# Recognizing an exposed strand on 1-pyrroline-5-carboxylate dehydrogenase

An exposed strand poses a double chemical problem: its backbone needs precisely aligned hydrogen-bond partners, while its nonpolar side chains need shelter from water. A 74-residue minibinder faced such a site on 1-pyrroline-5-carboxylate dehydrogenase from Gammaproteobacteria. All structures and outcomes described here were computed, and none was checked by experiment.

Target sequence: MIKQIFSVDLYIRIYANKYIIRDITNPAAPEQTFESPDAFTTERLLVGRFSVGESVLKNAIKVFCSKKWLTPSPRVLIQPMDMTEGGLSEVEDRLFRELALGAGARKVVIWVGKELSVIEAQEKLDTKG

Starting binder: SDEVLRRLFRYIGDIPTFQFHNGPNMSATLRISYDENGEPVLSVTPEKGDASDAEIKEIVRTRLRAAIAAVEAQ

Residues belong to the binder unless assigned to the target. In the starting model, T17, Q19 and H21 of the first strand paired with the backbone of target S73, T71 and W69, while flanking helices supplied nonpolar contacts. Each design was compared with its parent, the best sequence up to that point.

## The paired strand and its flanking helices

The mutant carrying T17V and F20N was classified as strongly affinity-reducing in the prediction. In the parent, T17 hydrogen-bonded to target S73 and F20 lay against target W69. Valine removed a hydroxyl and asparagine an aromatic face, and either loss might explain why no reliable complex emerged.

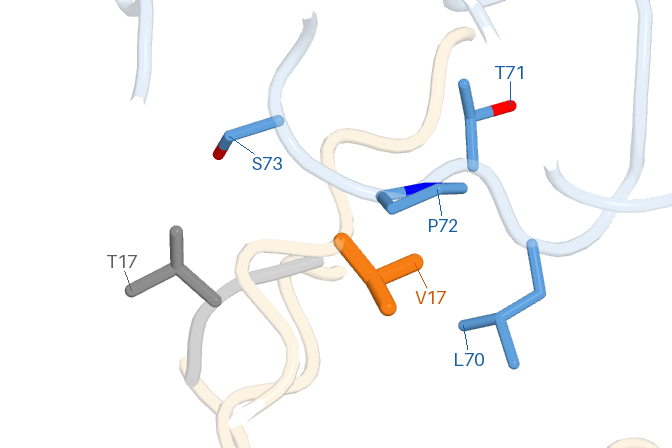
T17V overlaid on the parent's pose near target L70 to S73, with the old side chain gray, the new one orange and target residues blue. Each close-up shows one of several predicted models, with close polar atoms joined by dashes; the text follows the consensus of the predictions, so the two can differ.

The sequence containing Y11E, R63I, I68Y and V71S was predicted to bind more loosely. Y11 and V71 had covered target I2, I68 had grazed it, and R63 had rested on target W69. The binder's placement became uncertain, plausibly because glutamate and serine offer an isoleucine little shelter.

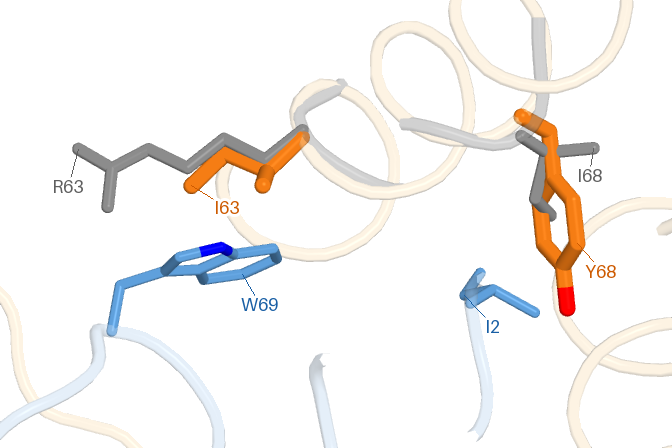
R63I and I68Y on the parent's pose, with target I2 and W69.

Introduced into the binder, F18L, F20W, V60G and I68V severely compromised the predicted affinity. F18 had spanned target L70, T71 and P72, which leucine would probably cover less fully. The larger ring at 20 or a helix-weakening glycine near target W69 could also have mattered, but no dependable pose distinguished these possibilities.

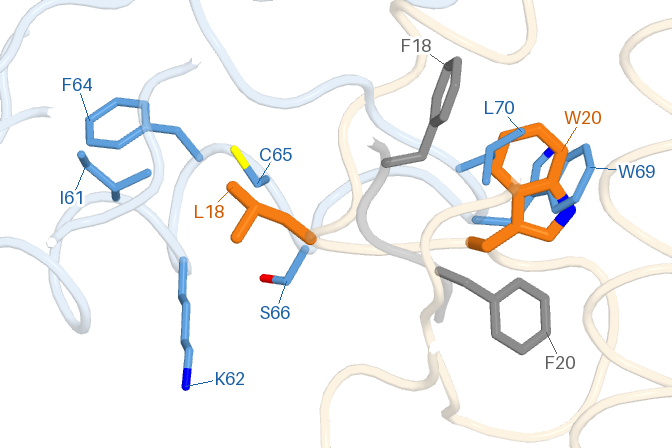
F18L and F20W on the parent's pose, with target residues including W69 and L70.

For the I12L, F18K, H21E and L64F variant, the computed strength of binding shrank sharply. Charged side chains replaced F18, beside target L70 and P72, and H21, against target S66, while a ring replaced the leucine touching target W69 and L70. The geometry was unresolved, although burying lysine on a nonpolar patch would likely be costly.

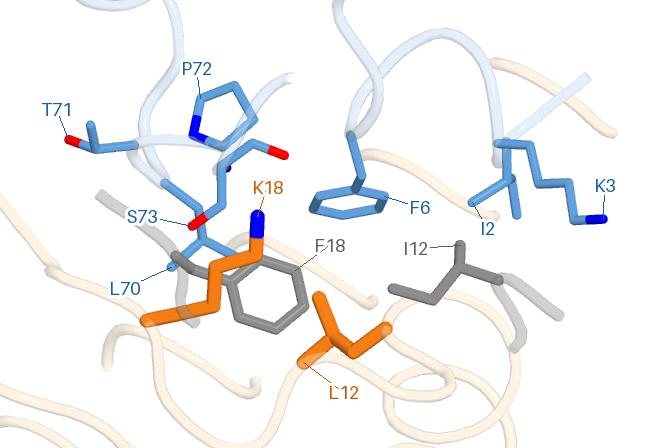
F18K and I12L, with target I2, F6, L70 and P72.

Under Y11I and R63W, predicted binding was much worse. Tyrosine had offered target I2 a broad ring, and arginine had laid a flexible side chain against target W69. Shorter isoleucine and rigid tryptophan may have fitted these places poorly, though no trustworthy complex showed how.

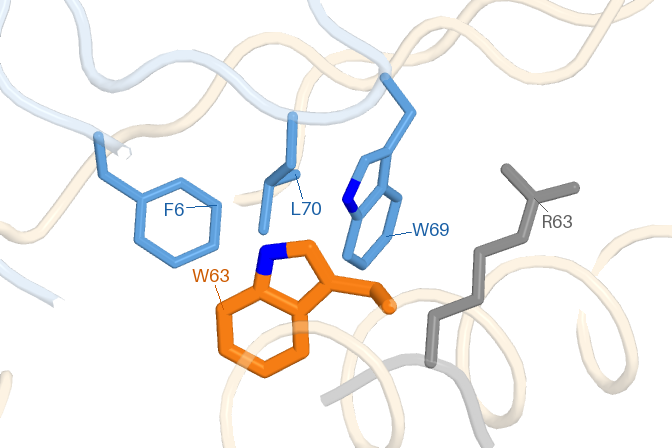
R63W on the parent's pose, with target F6, W69 and L70.

The combination of F18D, F20L, L30I and L64K was classed as strongly reducing predicted affinity. F18 and L64 had both pressed against target L70, with L30 at its fringe, and F20 had met target W69. The binder found no settled position, consistent with the cost of stripping water from charges beside a leucine.

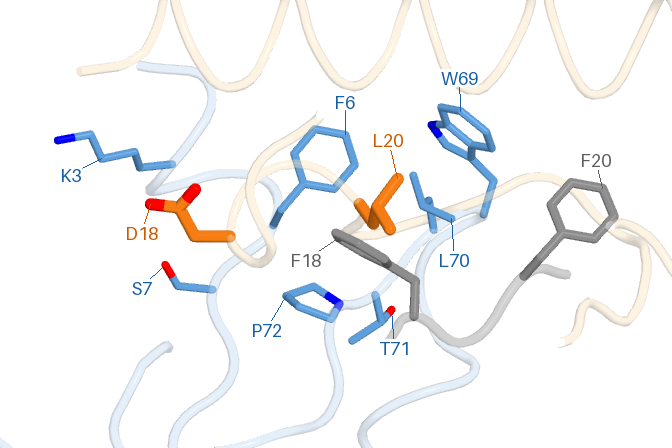
F18D and F20L on the parent's pose, near target W69 to P72.

The sequence containing T17H and V60W bound more loosely in the prediction. Histidine replaced a compact hydrogen-bond partner of target S73, and tryptophan replaced a valine that only brushed target W69. Crowding was a possible cause, but the modelled arrangement was too uncertain to confirm it.

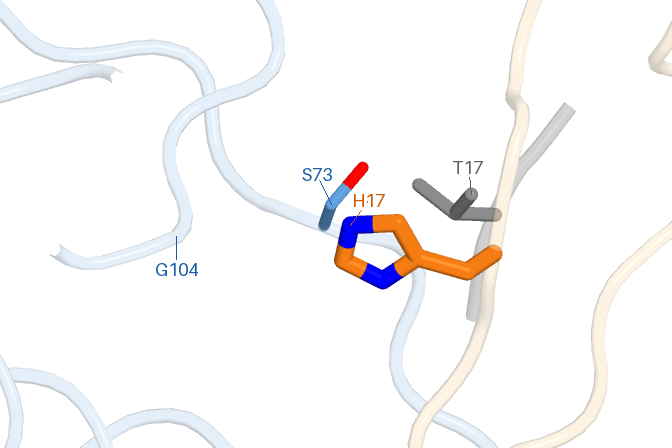
T17H, with target S73 and G104.

Together, I12Y, I15V, F18S and H21F gave a greatly diminished computed affinity. I15 and F18 had shared target P72, and H21 had leaned on target S66. No convincing complex remained, perhaps because shortening both partners of the proline removed too much nonpolar surface.

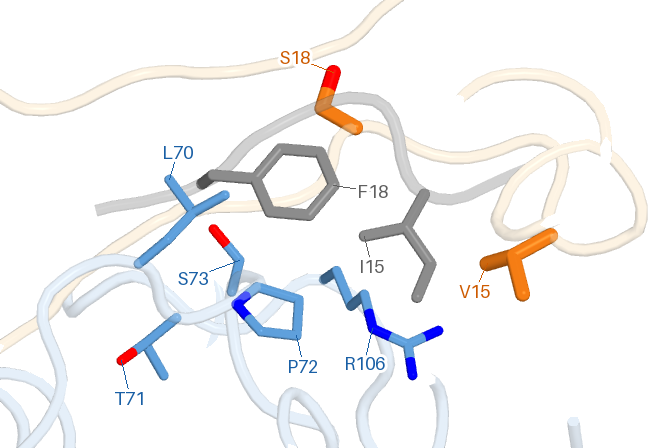
F18S and I15V on the parent's pose, with target L70 to S73 and R106.

For the F20E, H21L, L64V and I68Q variant, the expected strength of binding fell steeply. F20 and L64 had flanked target W69, whose backbone paired with H21. A carboxylate and a shorter branch would presumably shelter the indole poorly, although the binder could not be placed reliably. The starting sequence remained the parent.

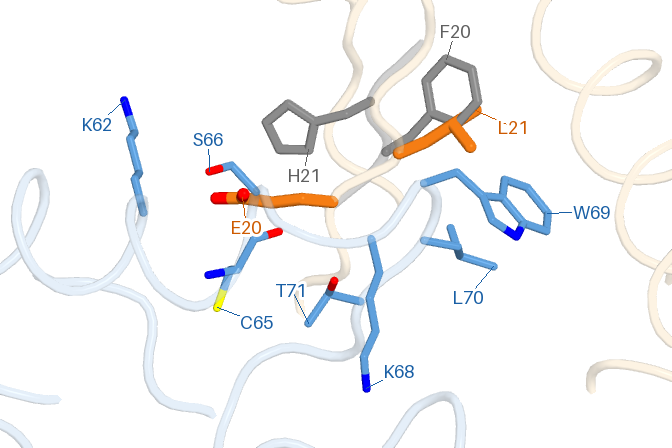
H21L and F20E on the parent's pose, near target S66, K68 and W69.

## The loop and the margins of the strand

The mutant with I12F, I15P, Q19M and V71A was classified as affinity-enhancing in the prediction and became the parent. Whereas I12 had only skimmed target I2, F12 lay against both it and target P72, a contact that position 15 gave up. M19 kept the backbone pairing with target T71 and added packing on target C65, a suitable partner for a thioether. A71 met target M1 in place of I2, and Y11 reached target K3. The added nonpolar contact probably helped, but no single change could be credited.

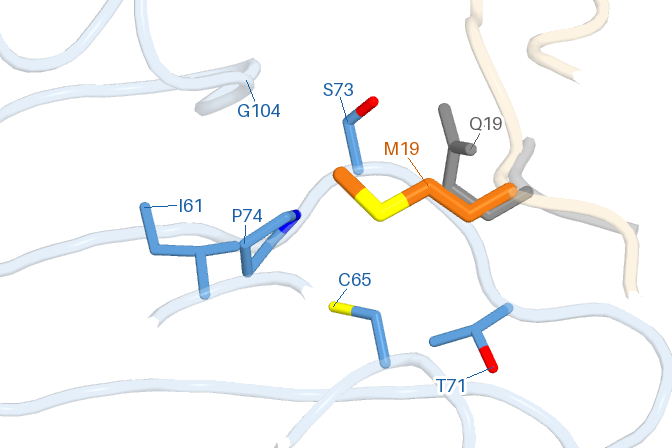
Q19M, with target I61, C65, T71 and P74.

The sequence containing F12L, H21N, E47R and A71P was predicted to bind more loosely. L12 kept target P72 and gained a backbone hydrogen bond to target R106, but lost target I2. N21 preserved the strand pairing without covering target S66, and P71 left target M1. On the third strand, E47R turned a salt bridge with target K62 into a close approach of positive charges.

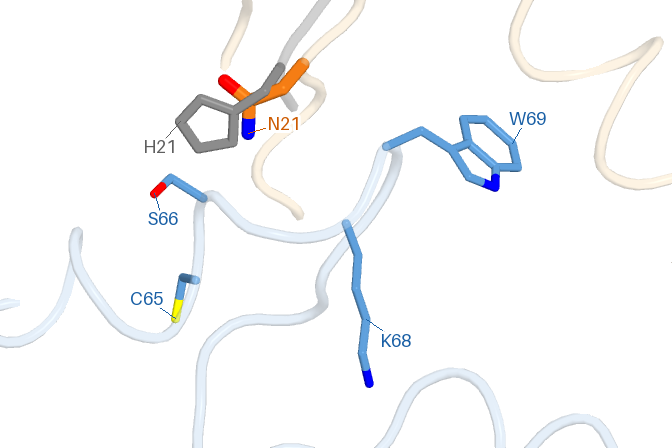
H21N, with target C65, S66, K68 and W69.

Introduced into the parent, P16D and A71L compromised the modelled affinity. Position 16 had no persistent target contact before or after. L71 reached target I2 instead of M1, while Y11 lost target K3 and L64 lost target L70, suggesting that the helices had shifted unfavorably.

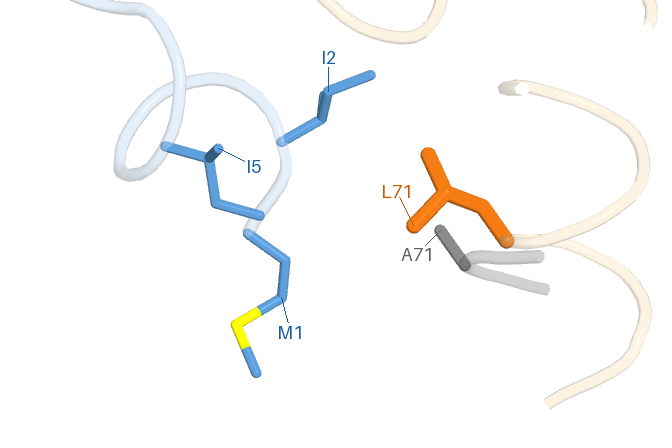
A71L, with target M1, I2 and I5.

For the L8I, F18A, H21N and L64Y variant, predicted binding weakened. A18 only grazed the stretch that phenylalanine had covered, Y64 scarcely reached target W69, and I8 lost a marginal contact with target I2. N21 hydrogen-bonded to the backbone of target S66 and F12 gained target L70, but these additions apparently did not repay the lost packing.

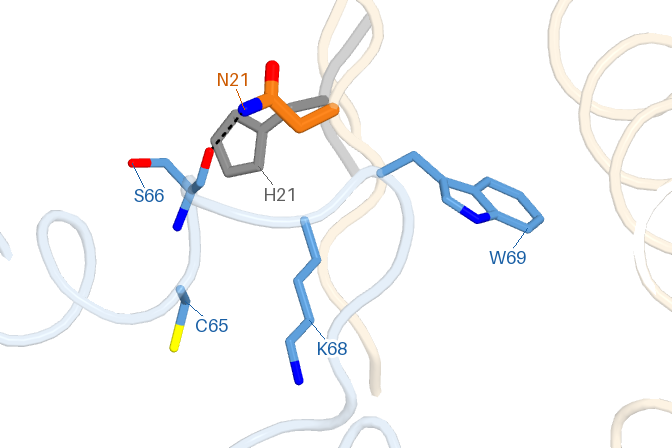
H21N beside target C65, S66, K68 and W69.

## The second strand and second helix

Under L30I and V60A, computed binding was much worse. The original residues had made only glancing contact with target L70 and W69, respectively, yet the variant had no reliable bound position. Those contacts did not explain so large an effect; the pair may have supported the binder's own fold.

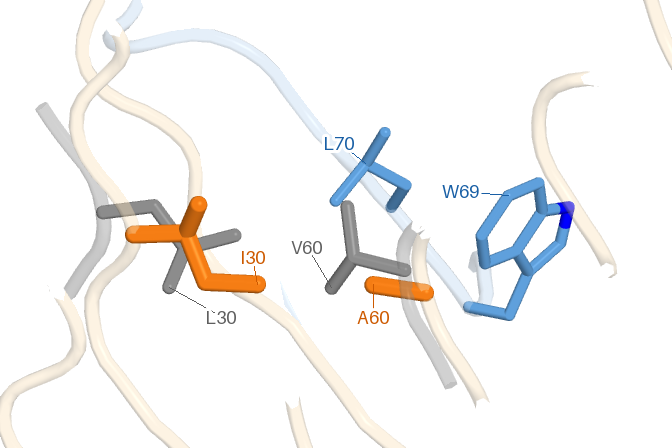
V60A and L30I, with target W69 and L70.

The R31K and A54E mutant was classified as roughly affinity-neutral in the prediction and was not carried forward. Neither position engaged the target consistently in either form. The salt bridge from E47 to target K62 disappeared, suggesting that it contributed little.

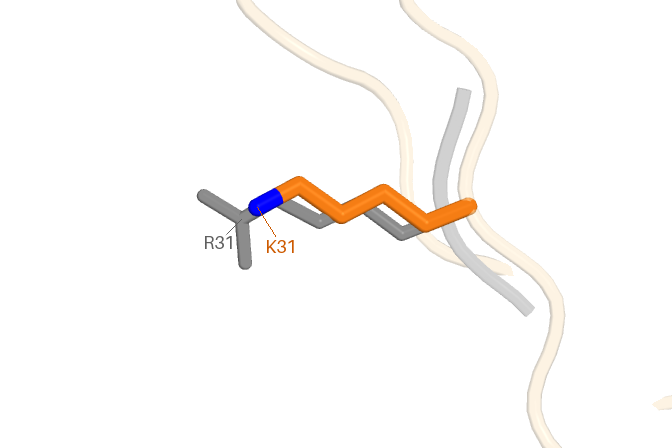
R31K, with no target residue near enough to be drawn.

The sequence containing Y11F, F18T, L30F and L64E was expected to bind far more loosely. Y11 had contacted target I2 and K3, while the other three positions bordered target L70. No credible pose resulted; removing the ring at 18 and placing a charge at 64 plausibly spoiled that nonpolar enclosure.

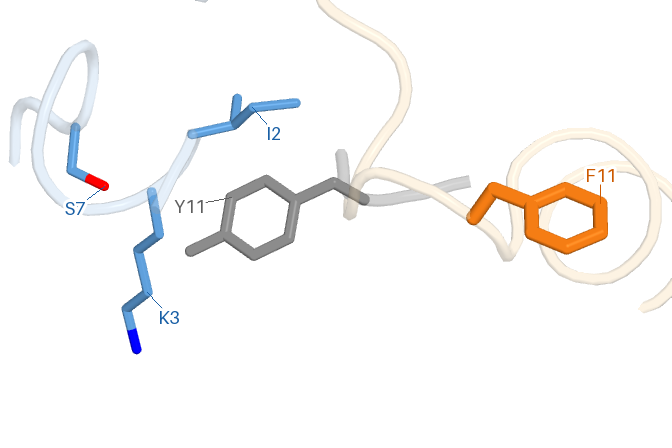
Y11F on the parent's pose, with target I2, K3 and S7.

## From the first helix into the strand

Introduced together, R7M and P16D greatly improved the predicted affinity, and this design became the parent. R7 had lightly touched target I2, but neither new side chain held a lasting target contact. The differences lay elsewhere: P15 settled against target P72 and R106, and V60 against target W69. Y11 lost target K3, and T17 kept only its backbone pairing with target S73.

The effect therefore seemed indirect. Both changes made the binder more negative near a target surface bearing lysine and arginine, and replacing proline may have let the loop relax. Because P16D had also appeared in a poorer design alongside A71L, it could not be called beneficial on its own.

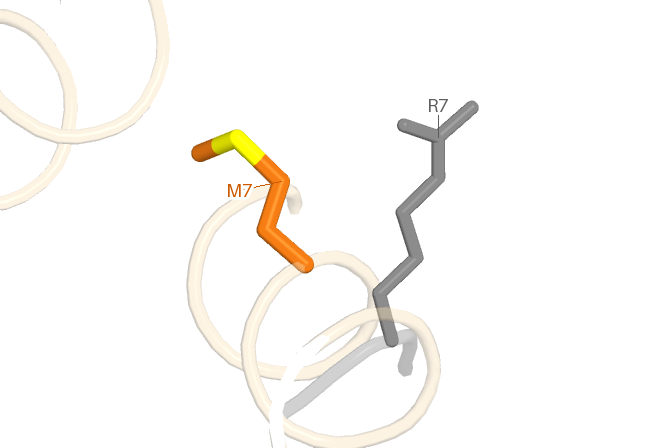
R7M, with the earlier binder laid onto the new pose and no target residue within drawing range.

For the F12M, D14Y, F20I and H21T variant, the modelled strength of binding shrank greatly. The parent's D14 formed salt bridges with target K3 and R106, whereas Y14 found no regular partner. M12 still touched target F6 and P72, but packed against target K3 instead of hydrogen-bonding to it. I20 stayed on target W69 while V60 lost it. New contacts, including a hydrogen bond from T21 to the backbone of target K68, did not compensate. The lost charge pairing was a likely contributor, though it was not tested alone.

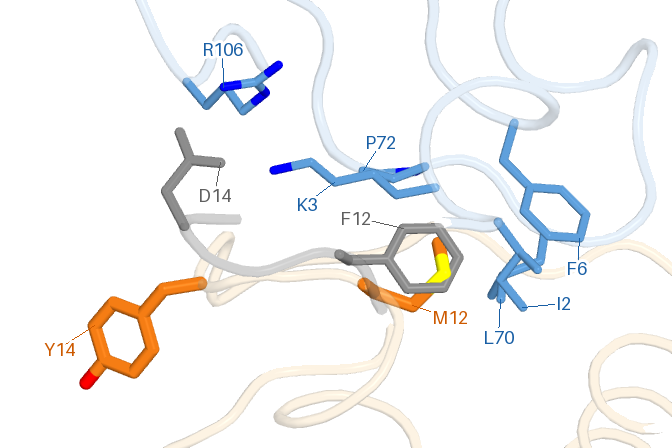
F12M and D14Y, with target K3, F6, P72 and R106.

Under T17S and A71E, predicted binding was essentially unaffected, and the parent was retained. S17 added hydrogen bonding to target S73, as did the backbone of F18, while F12 reached target L70 and M19 target P74. E71 lost the contact that alanine had by then made with target I2. These gains and losses may have cancelled, or each may have mattered little.

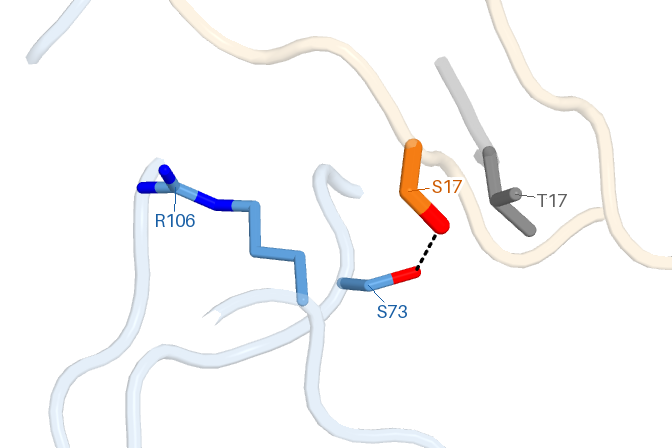
T17S, with target S73 and R106.

## The assembled interface

The best design combined R7M, I12F, I15P, P16D, Q19M and V71A. It was predicted to bind far better than the starting sequence, with a confidently modelled interface.

Final binder: SDEVLRMLFRYFGDPDTFMFHNGPNMSATLRISYDENGEPVLSVTPEKGDASDAEIKEIVRTRLRAAIAAAEAQ

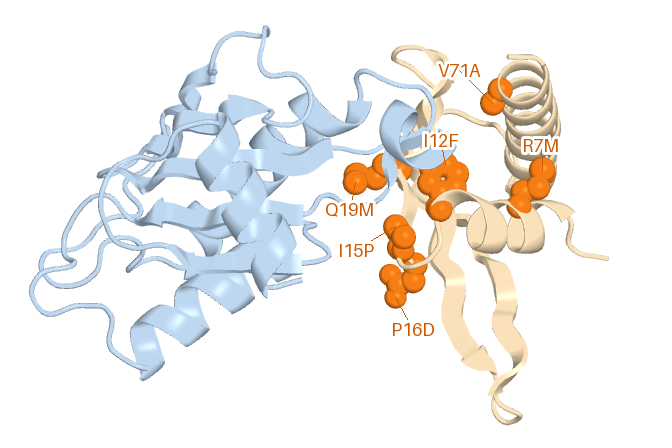
The final complex, with the target pale blue, the binder pale orange and side chains that differ from the start as orange spheres.

The predictions favored a strand that paired through positions 17, 19 and 21 with target S73, T71 and W69. Along it, they favored a small hydroxyl-bearing residue at 17, phenylalanine at 18 over target L70 and P72, methionine at 19 beside target C65, and histidine at 21 against target S66. Target W69 was best accommodated by F20, the aliphatic V60 and L64, and the long side chain of R63.

Beside the strand, the preferred arrangement placed aromatic Y11 and small A71 against target I2, F12 against target F6 and P72, P15 against target P72 and R106, and acidic D14 within reach of target K3 and R106. M7 and D16 were favored as a pair despite lacking steady contacts, while positions 31 and 54 tolerated the changes tried.

Since every design carried several changes, the warnings applied to combinations. The predictions disfavored those that shrank or charged F18, replaced F20, put a charge at 64, markedly altered the size of V60, or removed the carboxylate at 14.